# Side-chain replacements in a minibinder for a bacterial glyoxalase

The target was a bacterial glyoxalase.

Target sequence: MRIGFVRVFVSDFKKSIEFYTRTLGMELDYTDGCYWAQFKSGDDVSLAIESCEPARMEEGSKLVGRFVGVTLLVEDISKTYTQLCDKQVEFTGPPEKQSWGGTLAHFKDPSGNVLTIMESKS

Starting binder sequence: GLDLRELADYKGYDLVIARWYDDDDPDFNYYVLVKFDDNGKPSVIMLSDDKDEIIEEAKNYGDVDIKIID

None of these binders was made or assayed, so every structure and binding effect here is a prediction.

## L47I

We began in the binder's third strand, where L47 became isoleucine. The starting design had no reliable placement on the target, so the leucine had no known partners. Predicted affinity was lower. The variant could not be placed with confidence either, leaving no contacts to explain the loss, and the start remained the running best.

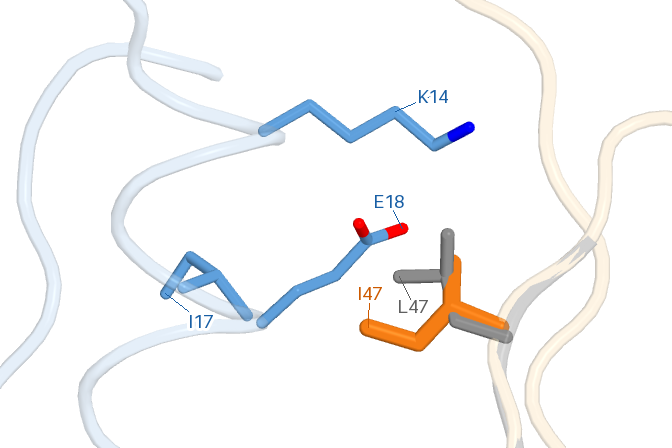
L47I near target K14, I17 and E18, with the old binder laid onto the new pose, the old side chain in gray, the new one in orange and target residues in blue. These views use one predicted model apiece and draw its polar contacts as dashes; the discussion ignores those that don't recur across predictions.

## F28Q

In the second strand, the binder's aromatic F28, also without assignable partners, gave way to a polar glutamine. This variant underperformed in silico and was dropped. Its position on the target stayed uncertain, so we can only speculate that a hydrophobic ring was useful here.

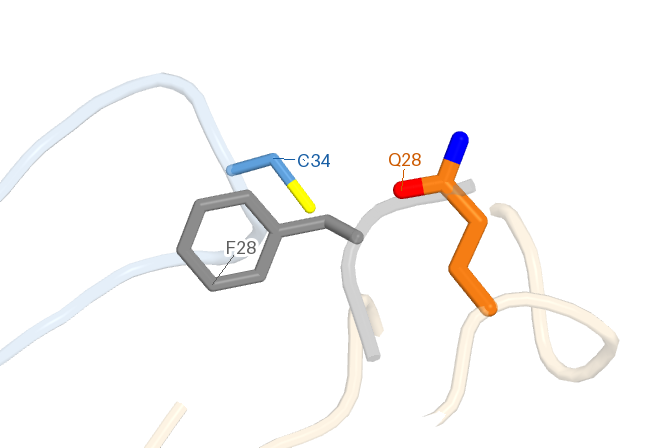
F28Q beside target C34, with the old binder laid onto the new pose.

## Y30R

Two residues along, arginine replaced the binder's Y30, whose contacts were likewise unknown. Predicted binding was reduced. A ring had been traded for a flexible positive chain, but with no trustworthy complex the cause remained open. We still had the starting design.

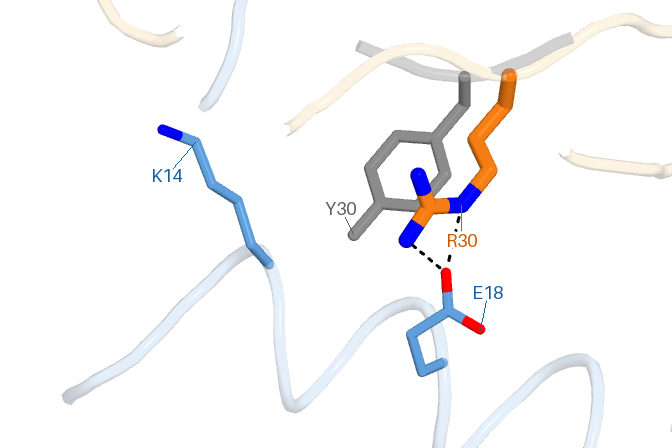
Y30R with target K14 and E18.

## L2K

The binder's L2, in the loop at its N-terminus, had no established contacts when it became lysine. Predicted affinity stayed about the same. The added charge brought no definite binding mode, and the replacement was not kept.

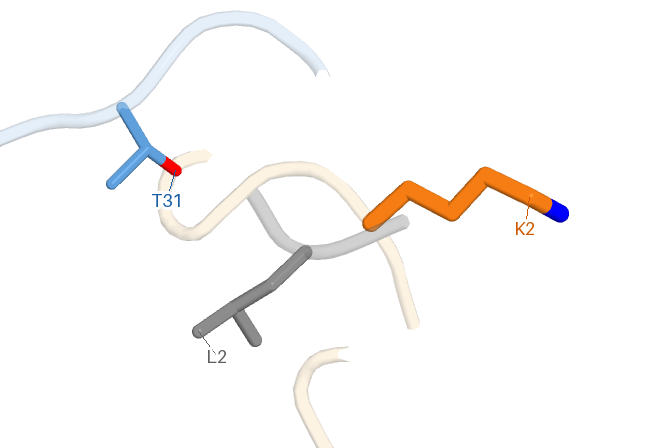
L2K next to target T31.

## L4F and D22E

This variant combined phenylalanine for L4, in the binder's first helix, with glutamate for D22, in its first strand. Neither old residue had identifiable partners. Predicted affinity increased, and the pair gave us a new running best.

Now there was an interface to read. The binder's F4 lay against the target strand formed by L28, D29 and Y30, while its E22 rested on target loop residues G33 and C34. A broader hydrophobic surface and a longer reach could each have helped, and this variant alone could not divide the credit.

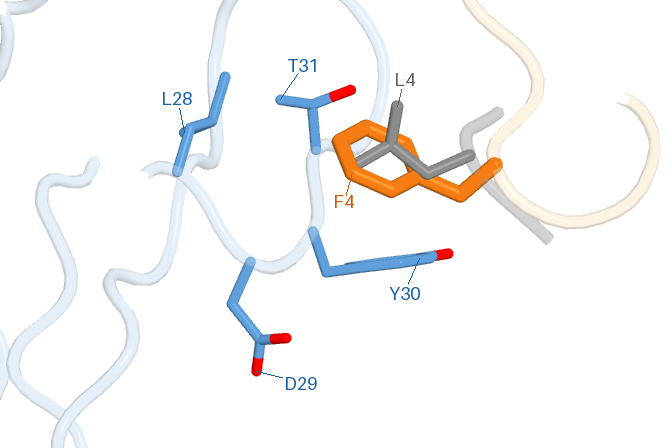
L4F against target L28, D29, Y30 and T31.

## P42R

The binder's P42, in the third strand, only grazed target D29. With arginine in its place, predicted affinity fell below that of the running best. An arginine might have paired with that aspartate, yet the model no longer settled on a placement. Perhaps the proline's rigidity mattered more than its slight contact. P42 stayed.

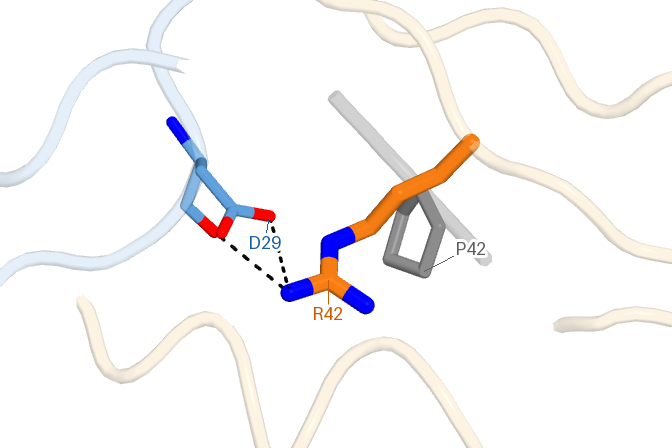
P42R near target D29.

## E22D

Next, the binder's E22, which rested on target G33 and C34, went back to aspartate while F4 remained. Predicted binding was reduced, and the binding mode became uncertain again. Both residues are acidic, so the likely difference was the extra methylene that let glutamate reach the target loop. This isolated a contribution from E22, which we retained.

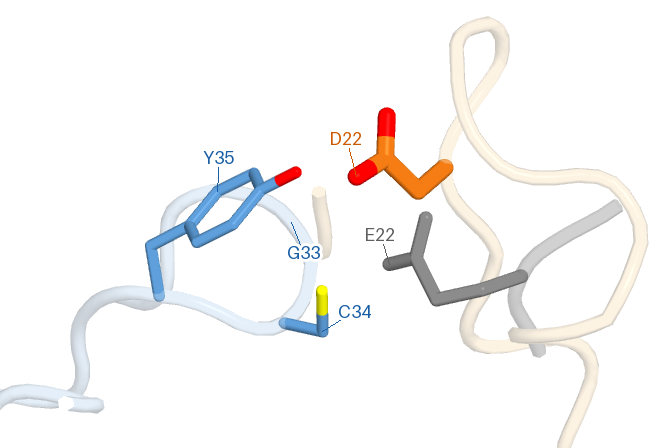
E22D with target G33, C34 and Y35.

## F4K

Lysine then replaced the binder's F4, the ring covering target L28, D29 and Y30. The variant underperformed the running best in silico and lacked a dependable placement. Despite the acidic D29 nearby, this patch seemed to prefer a hydrophobic surface to a positive charge. F4 was carried forward.

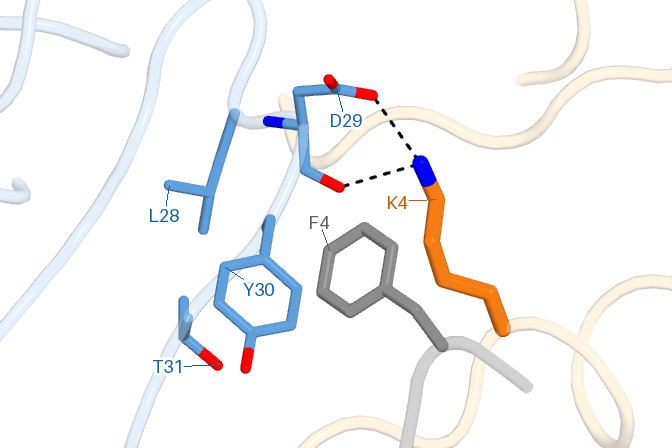
F4K alongside target L28, D29, Y30 and T31.

## S43L

In the third strand, the binder's S43 made a hydrogen bond to target E27. When it became leucine, predicted affinity decreased and no well-defined complex emerged. Leucine cannot donate that bond, and it probably put nonpolar bulk beside a carboxylate that needed water or a polar partner. We kept the serine.

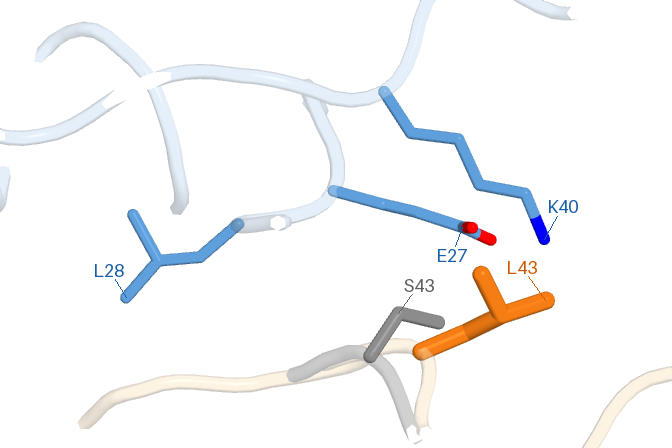
S43L near target E27, L28 and K40, with the variant laid onto the earlier design's pose.

## F28G and L47I

Here the binder's F28 became glycine and its L47 became isoleucine. F28 had nestled against target F13, K14 and C34. L47 had touched target I17 and made a backbone hydrogen bond to R22.

Predicted affinity was far lower, the placement became unreliable, and both replacements were discarded. Glycine removed the whole ring and may have loosened the strand, while isoleucine's branching near the backbone may have fitted poorly. Their shares could not be separated, although F28Q and L47I had each done worse on the starting design.

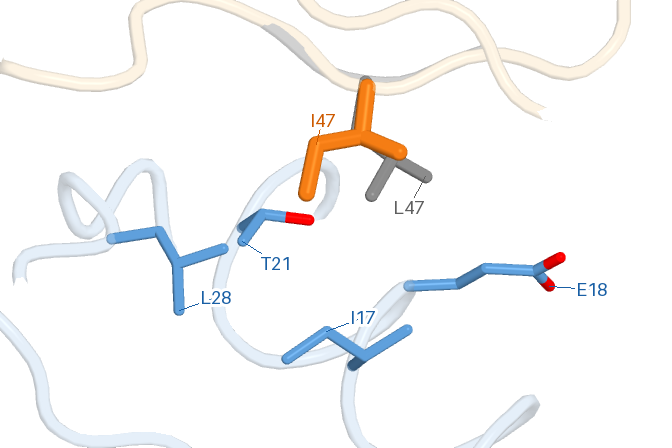
L47I with target I17, E18, T21 and L28, the variant laid onto the earlier design's pose.

## K41F

The binder's K41, in the third strand, formed a salt bridge with target D29 and was replaced by phenylalanine. Predicted binding was greatly reduced, with no convincing complex left to inspect. The likely cost was losing the charge pair and exposing a greasy ring near an acid. The running best kept its lysine.

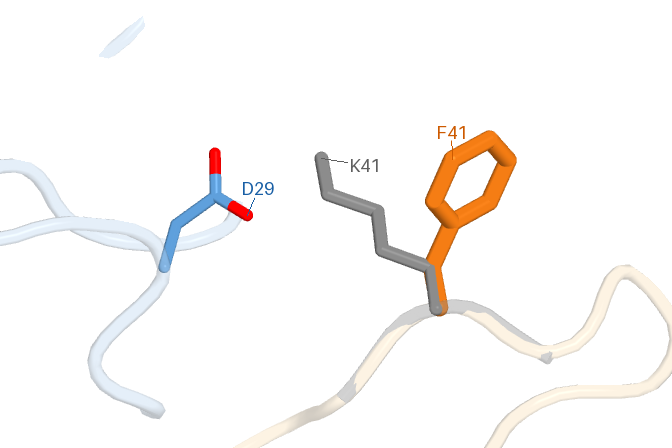
K41F beside target D29, with the variant laid onto the earlier design's pose.

## D49E

In the loop after the third strand, the binder's D49 had no consistent partner on the target. It was lengthened to glutamate. This variant outperformed the running best by a wide margin in silico and took its place.

E49 formed a salt bridge with K14 on the target's helix, although it also came near the like-charged E18. Elsewhere, binder K35 paired with target E27 and binder L47 gained contact with T21, while binder E22 lost touch with C34. The longer side chain probably brought the charge within reach of K14, and the accompanying adjustments may have added to the gain.

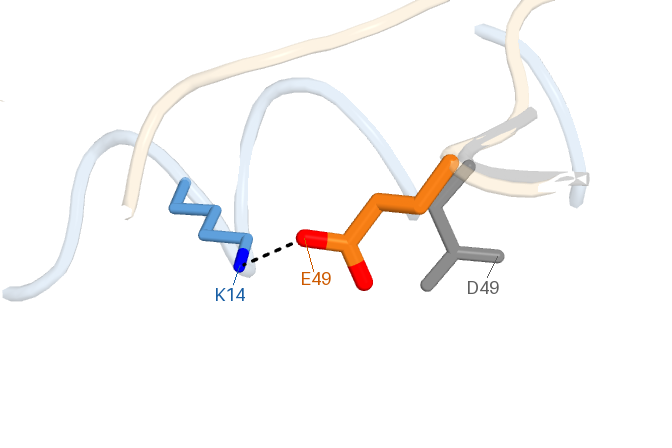
D49E with target K14.

## M46D

The binder's M46, in the third strand, merely brushed target R22. With aspartate there, predicted affinity was higher. D46 made a salt bridge with the arginine, so a marginal contact had become a complementary charge pair, a plausible source of the improvement. The running best now carried F4, E22, D46 and E49.

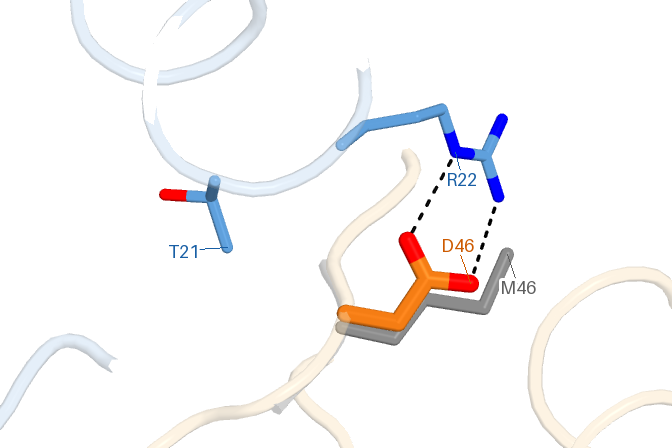
M46D near target T21 and R22.

## F4I

We returned to the binder's F4, lying over target L28, D29 and Y30, and this time the replacement was isoleucine. Predicted binding was essentially unchanged. I4 covered the same residues, and binder R5 picked up a contact with target Y30. Taken with the lysine result, this suggested that the position needed hydrophobic bulk, aromatic or otherwise. The running best retained F4.

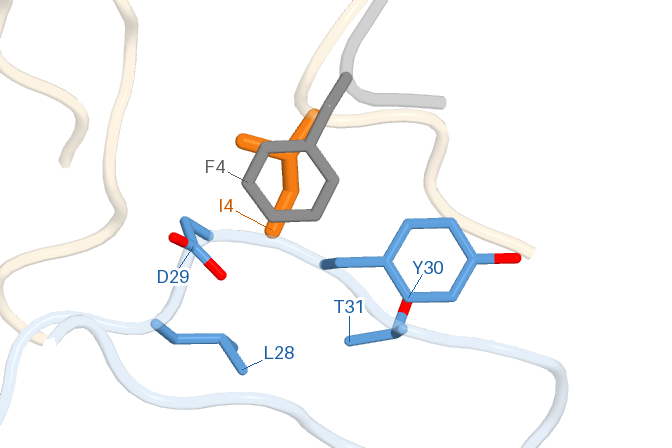
F4I against target L28, D29, Y30 and T31.

## K35D and E53Q

This variant put aspartate at the binder's K35, in the second strand, and glutamine at its E53, in the second helix. K35 had formed a salt bridge with target E27, and E53 one with target R22.

Predicted affinity decreased, so neither was adopted. D35 set a negative charge close to E27, and the neutral Q53 kept only a faint contact with R22. Repulsion at the first site, lost attraction at the second, or both could account for the decline.

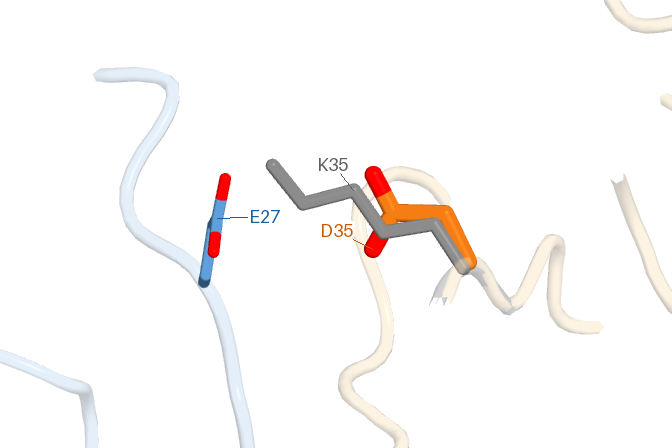
K35D next to target E27.

## S48W

The binder's S48, in the third strand, made only a glancing contact with target R22. Swapping it for tryptophan left predicted affinity about level. The large ring lay against R22, and binder K35 fitted more closely against E27. However, binder E53 lost its salt bridge with R22, and binder L47 lost contact with E18. Gains and losses apparently cancelled, and S48 stayed.

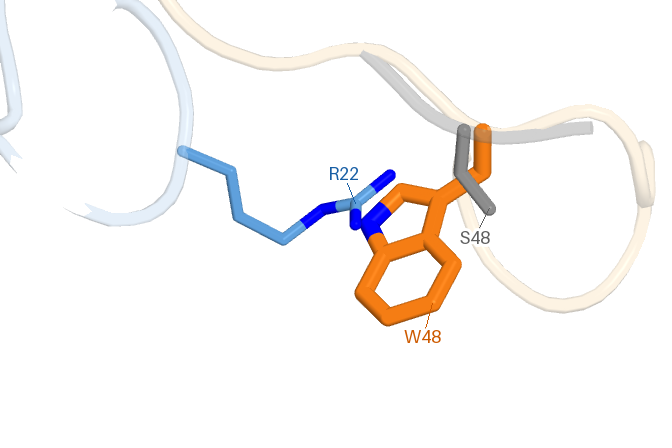
S48W with target R22.

## P42E and S48T

Glutamate replaced the binder's P42 and threonine its S48, residues that lightly touched target D29 and R22, respectively. The variant underperformed in silico and was set aside. Both new residues kept those faint contacts, and binder F4 gained one with target T31, so the contacts did not explain the loss. Removing the proline may have mattered, as with P42R, but the threonine could also have contributed.

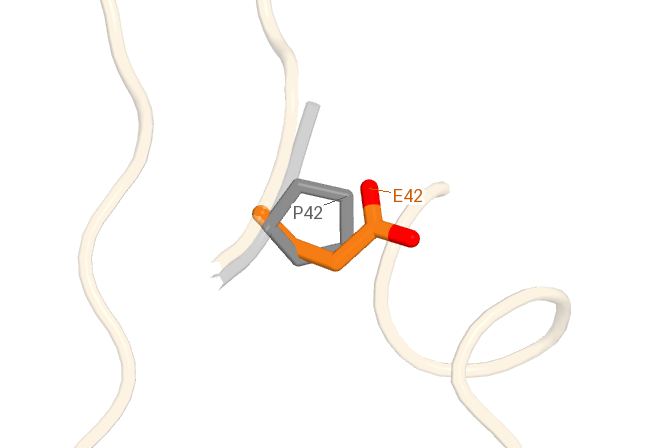
P42E, with no target residue close enough to be drawn.

## W20H

In the first strand, the binder's W20 lay against target F13, I17, L28 and T31, a largely hydrophobic patch spanning helix and strand. It became histidine. Predicted affinity dropped sharply, and the binder no longer had a reliable placement. The smaller, more polar ring probably could not fill the space that tryptophan had occupied, so W20 was kept.

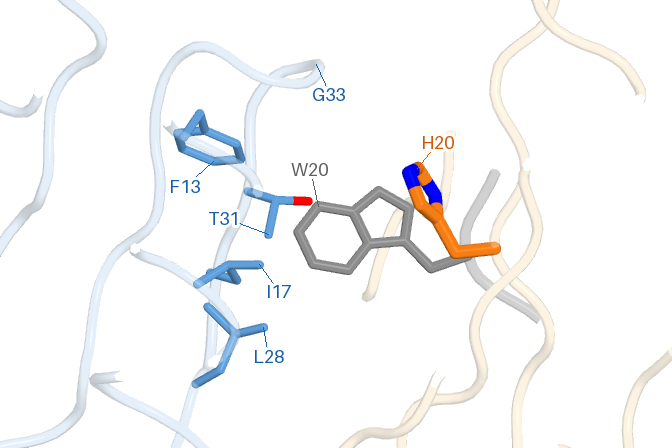
W20H among target F13, I17, L28, T31 and G33, with the variant laid onto the earlier design's pose.

## The resulting design

The best design overall carried L4F, D22E, M46D and D49E. Its predicted affinity was far higher than that of the start, and its interface was modelled with confidence.

Final binder sequence: GLDFRELADYKGYDLVIARWYEDDDPDFNYYVLVKFDDNGKPSVIDLSEDKDEIIEEAKNYGDVDIKIID

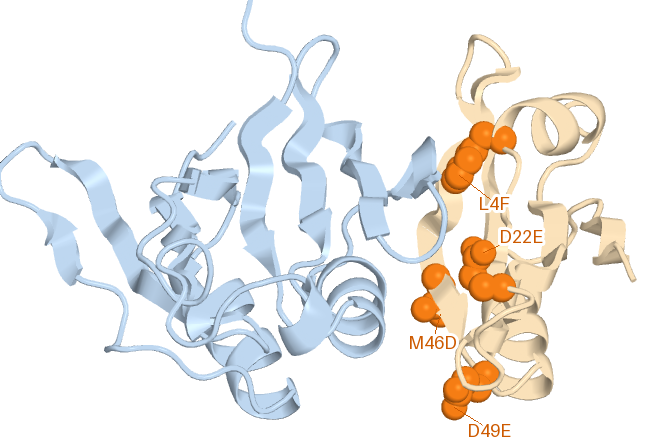
The whole final complex, with the target in pale blue, the binder in pale orange and the side chains that differ from the start as orange spheres.

## What this target wants from a binder

The predictions favored a hydrophobic center built on large rings: binder W20 against target F13, I17, L28 and T31, and binder F28 against F13, K14 and C34. Binder Y30 and L47 extended this cover along the target's helix, with the tyrosine also hydrogen-bonding to E18. At binder position 4, either phenylalanine or isoleucine suited the target strand from L28 to Y30. Backbone hydrogen bonds, including one between binder V44 and target L28, appeared to align the partners, though V44 was never varied.

Around that center, the predictions favored matched charges and sufficient reach. Binder E49 met target K14, binder D46 and E53 met R22, and binder K35 and the hydroxyl of S43 met E27. The untested binder D37 paired with target K40. Glutamate did better than aspartate at both 22 and 49. Lysine was preferred to phenylalanine at 41, although its salt bridge with target D29 was not seen in the final model.

The changes to avoid, on these predictions, were replacing the central rings with small or polar residues, putting lysine at 4 or isoleucine at 47, and swapping polar partners of the target's acids for hydrophobic ones. Giving up the charge pairs at 35 and 53 together also fared worse, as did both variants that removed P42. Extra bulk at 48 brought no predicted gain, probably because it made new contacts at the expense of existing ones.